Biochemist: The target is a ubiquitin-like protease family profile domain-containing protein from Gelatoporiaceae.

Target sequence: MGVPDKYRVYLVSYEMPLTENTGVFHWAIFMGPKDEDPRDLQKRCLLFHATNTDTGSWQYQRRETTCARTPRMVGRLLLGKIEPRSVVKADAILQDPARIRPGDDQWNCQTWAEEAIIDLAEQQILQSHSAIDVGQAFRFMQQYSLEILSNRLNTGNGVPLTIEYPKCGEIPRKFFK

Starting minibinder: SLLTDKQLKALFAIYKLVKLYKATGDESYKESGEKMIKKAKKEDPDSENVQDIADKFDKMLNN

The two are predicted to dock like this:
């Protein structure tokens, strides 16, 4: 009886439409299998985020999806791994209504994702080689996502463009060259 | 290299301006982007990051 492969956990960026929010990414947590096949129509991947797509009300949403890039998906930062059986625990942590704070003008989907990463790591559910500095990770991903968009690299139906969070725990400037 | 906060905001702005220019045909968006890049080069003429932003602006305009 083999040990099941761990799921990979990513921070994912989405491009917002050209509206008042142009220049602001939408952020989500994405979990996928070790071997991603973008041609596989089975929904083997999970997306977790805070969203306000209906009537402007913020809510937690978990969604099953394929491993293929969707049109607004820009890029992914690989944060670490999760045991498959811990996905239920992650969902329980992330669905806590206290994580949704629409009355706080300092809260948004990025804040939700930052707190999600911190809490999953503190609960030892997100397994990473080194501690994740979420401020640094988001700053990097904002630039990485813009690099992808400005070079028109977010195309096709393949596996989304992905970069791994460094094992040293610090994102070197050379990643942008 | 990792951009400063100001440089990152500039890259966001030129990305937005190019998309608006291509969506509308309004030259004022393109001209605004050109002015932003000229100002950034004047403030930091030796910055590789500023040159990279300028290169991205031109690349996005041309395709």
């Amino acid at each position: 009886m083999g040990v099941p492969d761990k799921y990979r956990v990513y921070l994912v960026s989405y491009e917002m439409p050209l509206t008042e929010n142009t220049g602001v990414f939408h952020w989500a947590i994405f979990m996928g299998p070790k071997d991603e096949d973008p041609r596989d129509l089975q929904k083997r991947c999970l997306l977790f985020h805070a969203t306000n797509t209906d009537t402007g009300s913020w809510q937690y949403q978990r969604r099953e999806t394929t491993c293929a890039r969707t049109p607004r998906m820009v890029g992914r930062l690989l944060l670490g791994k999760i045991e498959p059986r811990s996905v239920v625990k992650a969902d329980a942590i992330l669905q806590d209504p206290a994580r949704i704070r629409p009355g706080d003008d300092q809260w948004n989907c990025q804040t939700w994702a930052e707190e999600a990463i911190i809490d999953l790591a503190e609960q030892q559910i997100l397994q990473s080689h080194s501690a994740i500095d979420v401020g640094q990770a988001f700053r990097f991903m904002q630039q990485y996502s813009l690099e992808i968009l400005s070079n028109r690299l977010n195309t096709g139906n393949g596996v989304p463009l992905t970069i791994e969070y460094p094992k040293c725990g610090e994102i070197p400037r050379k990643f942008f060259k | 290299s990792l951009l400063t906060d100001k440089q990152l905001k500039a890259l966001f702005a030129i990305y937005k301006l190019v998309k608006l220019y291509k969506a509308t045909g309004d030259e004022s968006y393109k001209e605004s982007g050109e002015k932003m890049i000229k100002k950034a080069k004047k403030e930091d003429p030796d910055s590789e990051n500023v040159q990279d932003i300028a290169d991205k602006f031109d690349k996005m305009l041309n395709n």

Structural biologist: All structures and binding outcomes here are computed predictions, not measurements.

Biochemist: The first trial is p.Leu2Val/p.Lys56Phe. Binder loop residue Leu2 touches target Arg173 and Phe176, while Lys56, in helix 3, meets target Ser150 and forms a salt bridge with Glu147. Does the pair strengthen predicted binding?

Structural biologist: No, it roughly matches the start, which remains the parent, the design being built on. Val2 only grazes the target, and Phe56 rests against target Leu146 and Ser150. New contacts may offset those lost.

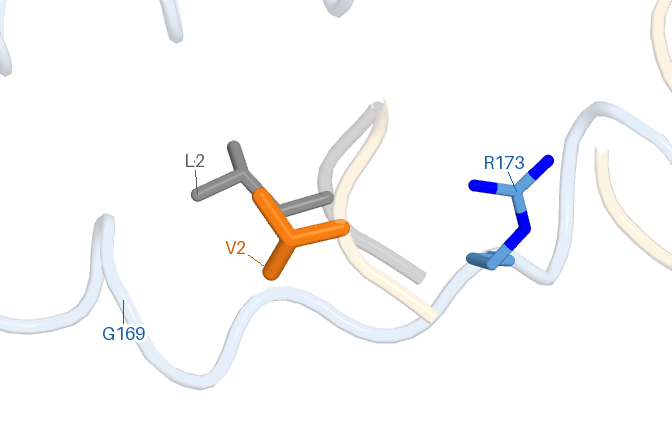
The p.Leu2Val site near target Gly169 and Arg173, with the old binder laid onto the new pose, the old side chain gray, the new one orange and target residues blue. The close-ups each come from a single predicted structure, whose polar contacts are dashed; the description keeps to bonds found in a majority of the models.

Biochemist: Binder Met60, in helix 3, touches target Ser150, and the backbone of terminal Asn63 hydrogen-bonds to target Arg152. What is expected of p.Met60Gly/p.Asn63Ser?

Structural biologist: Probably improved binding, and both mutations carry forward. Gly60 brushes target Arg152, Ser63 hydrogen-bonds to it, and binder Leu20 and Tyr29 reach target Glu20. The benefit may be partly indirect, and neither mutation can be credited alone.

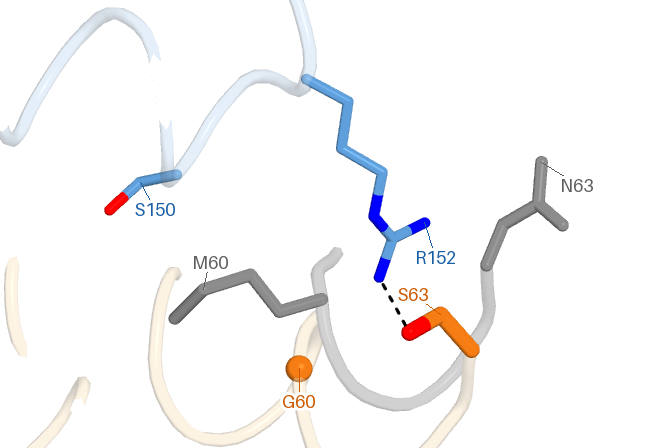
The p.Met60Gly/p.Asn63Ser sites with target Ser150 and Arg152.

Biochemist: My budget covers only predicted improvements. Does p.Leu2Pro/p.Ser63Ala qualify? Binder Leu2 now touches target Ile171, and Ser63 has that hydrogen bond.

Structural biologist: It doesn't; predicted binding drops sharply. Pro2 still touches Ile171, but Ala63 loses the bond, and the binder shifts, shedding helix 1 contacts. Either proline's rigidity or the missing hydroxyl could be responsible.

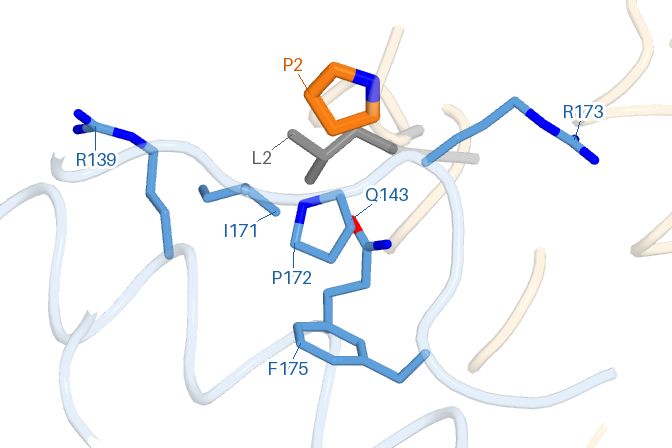
The p.Leu2Pro site with target Arg139, Gln143, Ile171 and Arg173.

Biochemist: Leu8, in binder helix 1, lies against target Arg139 and Gln143. Does p.Leu8Phe give stronger binding than the parent in the model?

Structural biologist: Yes, stronger binding is predicted, making this the new parent. Phe8 contacts target Gln142, Gln143 and Leu146 as the pose shifts. The larger ring probably reaches hydrophobic surface on the target helix more readily.

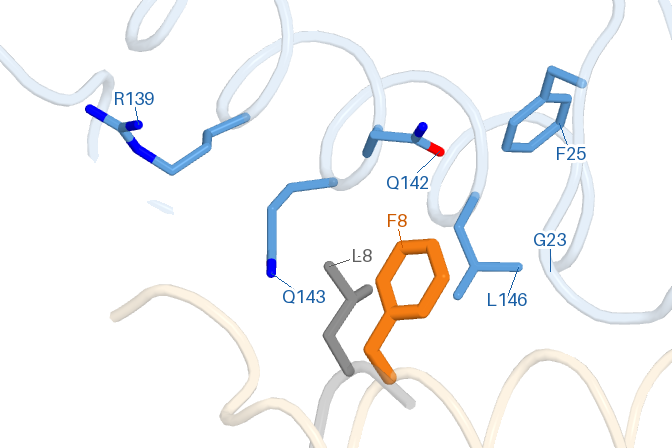
The p.Leu8Phe site with target Arg139, Gln142, Gln143 and Leu146.

Biochemist: In the same binder helix, Phe12 touches target Gly23, Phe25, Leu146 and Leu149, while Lys22 has no consistent partner. What should I expect from p.Phe12Tyr/p.Lys22Arg?

Structural biologist: Improved binding is expected, and both are kept. In an adjusted pose, Tyr12 covers target Gly23, Val24, Phe25 and Leu146. Arg22 lies against target Leu153 and hydrogen-bonds to its backbone, while binder Leu2 settles onto target Arg139 and Phe140. Helix 1 may be better anchored, though the two contributions can't be separated.

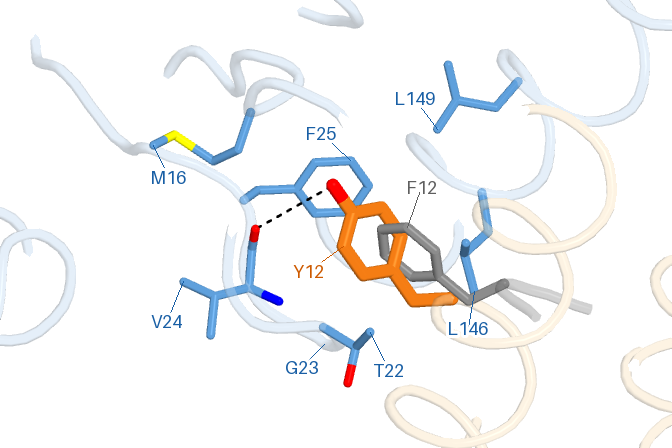
The p.Phe12Tyr site with target Gly23, Val24, Phe25 and Leu146.

Biochemist: Does p.Tyr12Met earn a place in my budget? It replaces the ring spanning that target loop and Leu146.

Structural biologist: It doesn't; modelled binding falls steeply. Met12 retains target Val24 and Leu146 but loses Gly23 and Phe25, and the binder moves. A flexible chain apparently can't replace a broad aromatic face here.

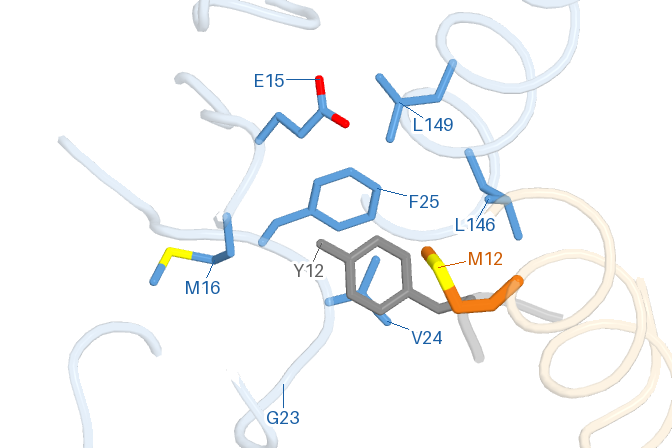
The p.Tyr12Met site with target Gly23, Val24, Phe25 and Leu146.

Biochemist: Asn49, in binder helix 3, hydrogen-bonds to target Gln143. Does p.Asn49His bring stronger predicted binding?

Structural biologist: No, it is about level with the parent, so Asn49 stays. His49 keeps the bond and adds contact with target Phe176, while binder Leu2 loses its backbone bond to target Arg139. Either polar side chain seems adequate.

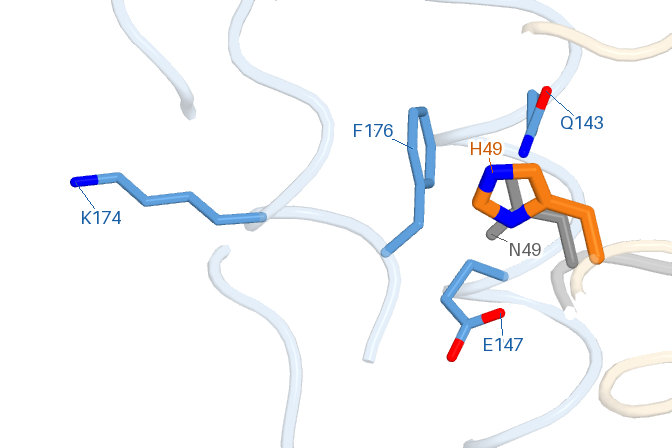
The p.Asn49His site with target Gln143 and Phe176.

Biochemist: Binder loop residue Leu3 rests on target Gln143, and its backbone bonds to both Gln143 and Arg139. What is the outlook for p.Leu3Phe?

Structural biologist: Binding is predicted to be essentially unchanged, and the parent stands. Phe3 keeps Gln143 and reaches target Leu146, but loses the Arg139 bond. Extra packing may merely balance lost hydrogen bonding.

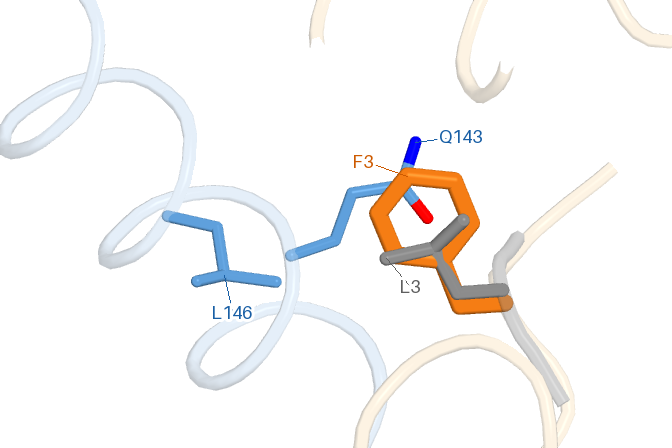
The p.Leu3Phe site with target Gln143 and Leu146.

Biochemist: Binder Phe8 now sits against target Phe25, Gln142 and Leu146. Is the reversion p.Phe8Leu worth funding?

Structural biologist: No, computed binding is far weaker. Leu8 touches target Arg139, Gln142, Gln143 and Leu146, but in the shifted pose neither it nor binder Tyr12 reaches target Phe25. This suggests the ring helps bridge the target's helix and loop.

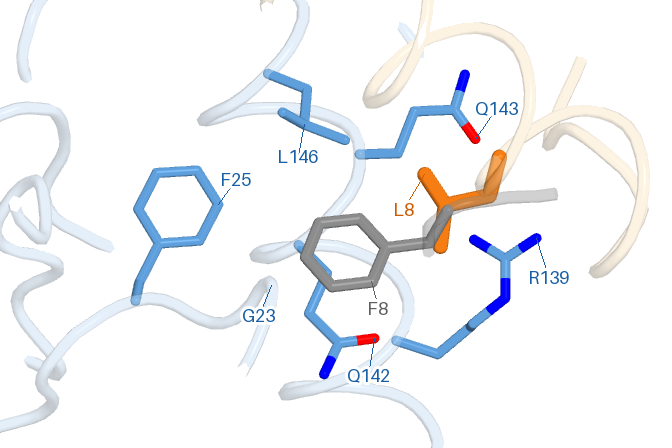
The p.Phe8Leu site with target Phe25, Arg139, Gln142 and Leu146.

Biochemist: Leu11, in binder helix 1, also contacts target Leu146. Does p.Leu11Gln improve on the parent?

Structural biologist: No, predicted binding weakens greatly. Gln11 still touches Leu146 and adds a hydrogen bond to target Ser150, but the binder shifts and its Tyr12 leaves target Phe25. A polar group probably suits this greasy patch poorly, even with a bonding partner.

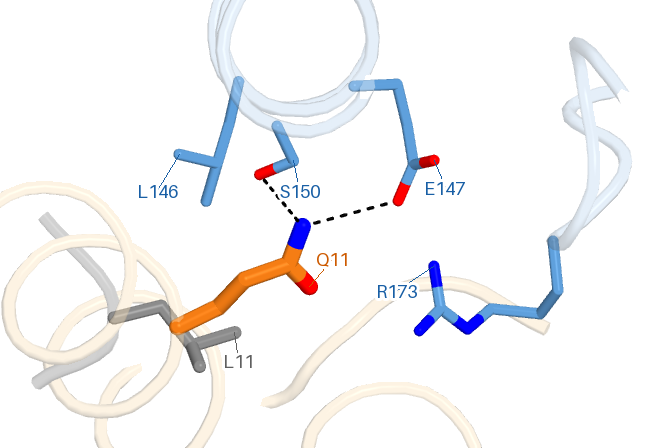
The p.Leu11Gln site with target Leu146 and Ser150.

Biochemist: Binder Lys56 now lies along target Ser150, bonding to Asn151 and, through its own backbone, Asn154. What is expected from p.Lys56Ala?

Structural biologist: Probably much diminished binding. The pose shifts, Ala56 meets target Phe175 instead, and binder Tyr12 and Tyr15 lose contacts with the target's loops. Since phenylalanine is tolerated in the first trial's pair, side-chain size may matter here, and charge need not be the explanation.

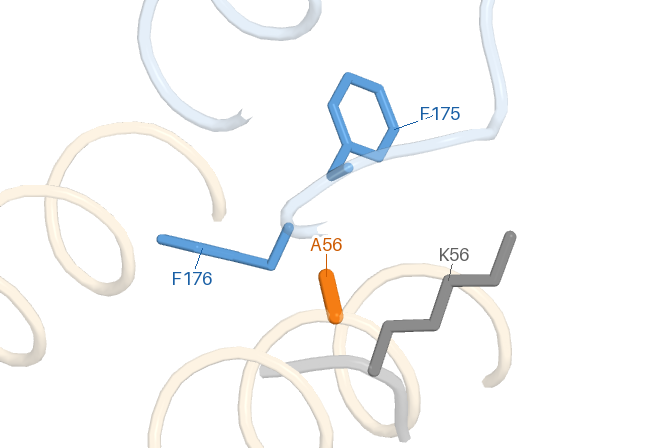
The p.Lys56Ala site with target Phe175 and Phe176, the old binder laid onto the new pose.

Biochemist: Back to binder Phe8, among target Phe25, Gln142 and Leu146. Does p.Phe8Tyr qualify for my budget?

Structural biologist: It qualifies; predicted binding goes up, and this becomes the parent. Tyr8 keeps those partners, adds target Val24 and hydrogen-bonds to the backbone of Phe25. The hydroxyl likely fastens the loop while the ring preserves the packing.

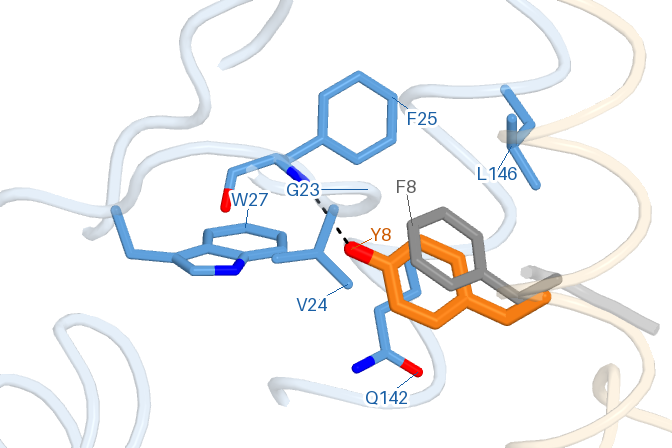
The p.Phe8Tyr site with target Val24, Phe25, Gln142 and Leu146.

Biochemist: In binder helix 3, Phe57 touches target Ser150 and Leu153, and Lys59 touches target Asn154. Does p.Phe57Tyr/p.Lys59Ser strengthen modelled binding?

Structural biologist: No, it weakens. Tyr57 keeps its packing and bonds to the backbone of target Leu146, but Ser59 hardly reaches Asn154. That lost contact, or the cost of burying a hydroxyl, may outweigh the new bond.

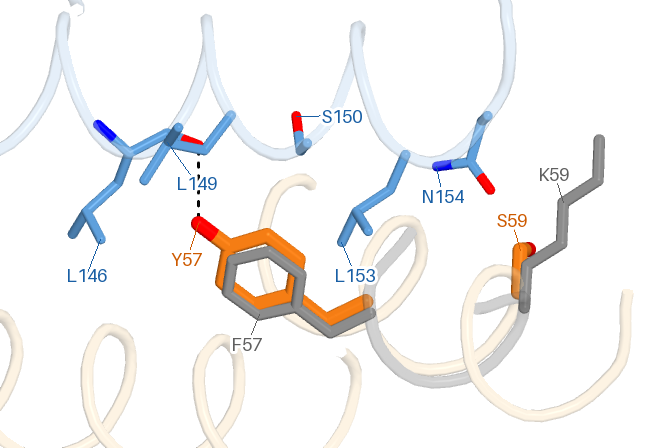
The p.Phe57Tyr/p.Lys59Ser sites with target Leu146, Ser150, Leu153 and Asn154.

Biochemist: Binder Arg22 leans on target Leu153 and bonds to its backbone. What is the prediction for p.Arg22Trp?

Structural biologist: Probably unchanged binding, so Arg22 remains. Trp22 lies against target Arg152 instead, and binder Tyr15 and Val18 lose Leu153, while contacts form elsewhere. Arginine's hydrogen bond therefore seems replaceable.

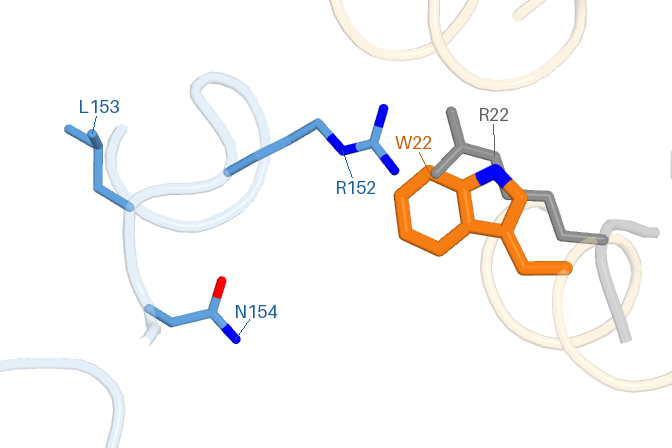
The p.Arg22Trp site with target Arg152, Leu153 and Asn154.

Biochemist: Binder Leu2 touches target Arg139 and Phe140, with a backbone bond to the former; Asp52, in binder helix 3, has no stable contact. Should I budget for p.Leu2Ala/p.Asp52Leu?

Structural biologist: No, the prediction is far worse. The binder can't be placed reliably, so there are no contacts to explain it. Losing leucine's packing or exposing a new hydrophobic side chain are both possible causes.

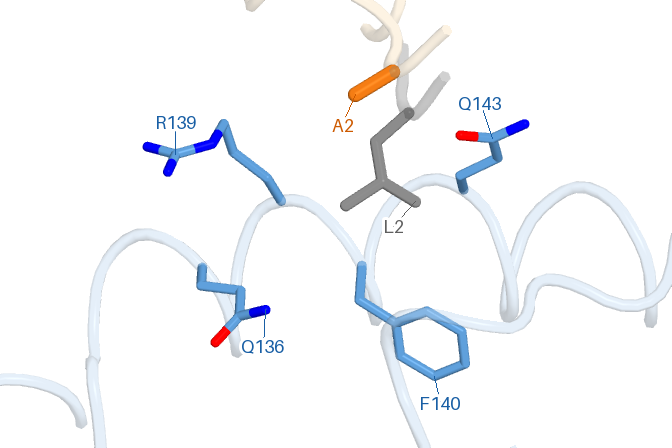
The p.Leu2Ala site with target Gln136, Arg139, Phe140 and Gln143.

Biochemist: Tyr15, in binder helix 1, hydrogen-bonds to target Glu15 and contacts target Leu149 and Leu153. Does p.Tyr15Arg beat the parent?

Structural biologist: No, much weaker binding is predicted. The binder adopts a different pose, with Arg15 forming a salt bridge to target Asp105. Tyrosine's ring and hydroxyl probably suit the original, partly hydrophobic site better than a charge does.

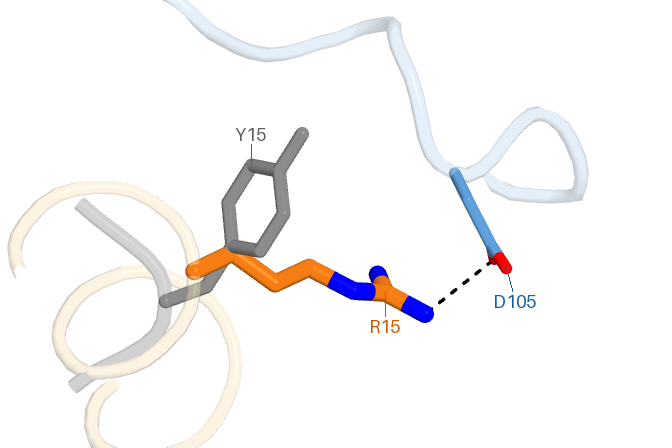
The p.Tyr15Arg site with target Asp105, the old binder laid onto the new pose.

Biochemist: Binder Asn49 bonds to target Gln143, and Lys59 rests on target Asn154. What outcome is expected for p.Asn49Trp/p.Lys59Glu?

Structural biologist: Probably a large loss of binding. Trp49 touches target Gln143, Glu147 and Lys174 without the hydrogen bond, Glu59 finds no lasting partner, and binder Tyr15 loses packing. Bulk at 49 or charge reversal at 59 could be the cause.

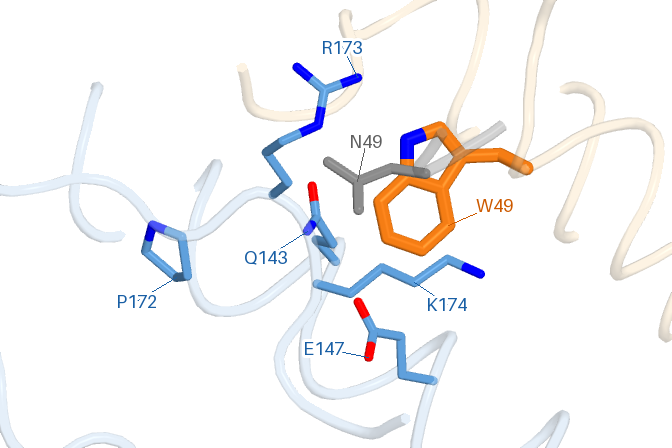
The p.Asn49Trp site with target Gln143, Glu147 and Lys174.

Biochemist: Ile53, in binder helix 3, sits against target Glu147. Does p.Ile53His make my funding cut?

Structural biologist: It doesn't; predicted binding falls a long way. Yet His53 bonds to Glu147 and touches target Leu146, so the contacts don't explain the loss. Perhaps a polar ring is costly to bury there.

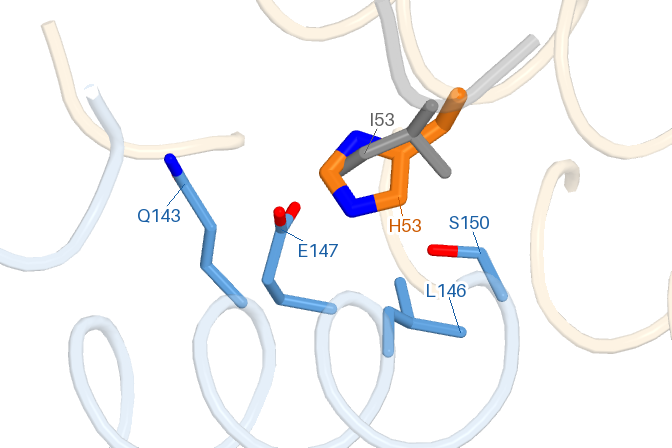
The p.Ile53His site with target Leu146 and Glu147.

Biochemist: Binder Ser1 only skims target Gln143, while Leu2 holds target Arg139 and Phe140. Does p.Ser1Val/p.Leu2Val yield stronger predicted binding?

Structural biologist: No, it is far weaker, with no dependable pose to interpret. Val2 is tolerated in the first trial, where Leu2 starts with different partners. The present site may need leucine's reach, or Val1 may be at fault.

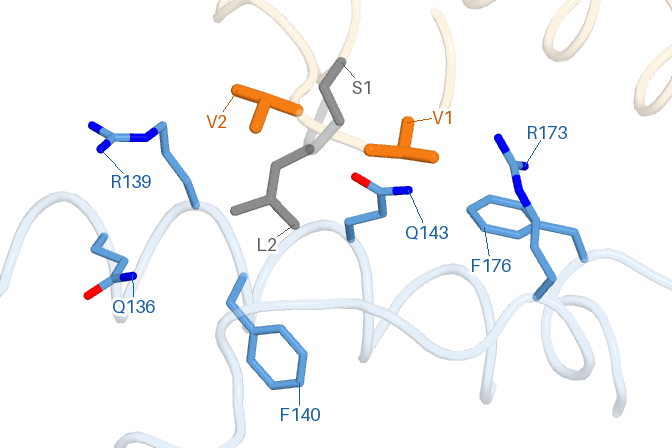
The p.Ser1Val/p.Leu2Val sites with target Arg139, Phe140 and Gln143.

Biochemist: Which design comes out best overall?

Structural biologist: The one carrying p.Leu8Tyr/p.Phe12Tyr/p.Lys22Arg/p.Met60Gly/p.Asn63Ser. It is predicted to bind far better than the start, with a confidently modelled interface.

Final sequence: SLLTDKQYKALYAIYKLVKLYRATGDESYKESGEKMIKKAKKEDPDSENVQDIADKFDKGLNS

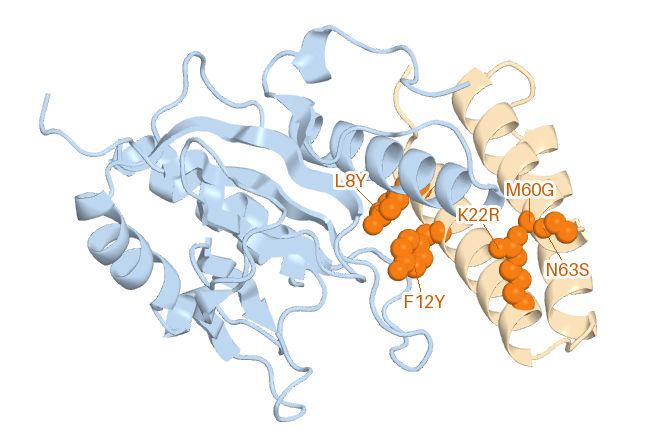
The whole final complex, with the target pale blue, the binder pale orange and side chains that differ from the start as orange spheres.

Biochemist: So what does this target want from a binder?

Structural biologist: The predictions favor a helix that bridges the target's Gly23 to Phe25 loop and its hydrophobic stripe of Leu146, Leu149 and Leu153. Tyrosines at binder positions 8, 12 and 15 combine packing with hydrogen bonds: the first two to the loop's backbone, the third to target Glu15. Nonpolar side chains are favored beside them, as in binder Leu11 and Ile53.

Around that core, binder Leu2 and Leu3 hold target Arg139, Phe140 and Gln143, while binder Lys56, Phe57 and Lys59 cover the target from Ser150 to Asn154. These look worth preserving, although the evidence for positions 2, 57 and 59 comes from paired mutations. There is some freedom at binder positions 3, 22 and 49, which accept phenylalanine, tryptophan and histidine respectively.

The predictions argue against removing the aromatic rings at 8, 12 or 15, trimming 56 to alanine, or putting polar groups at 11 or 53. A new hydrogen bond appears most useful when, as with Tyr8, it leaves the existing packing intact.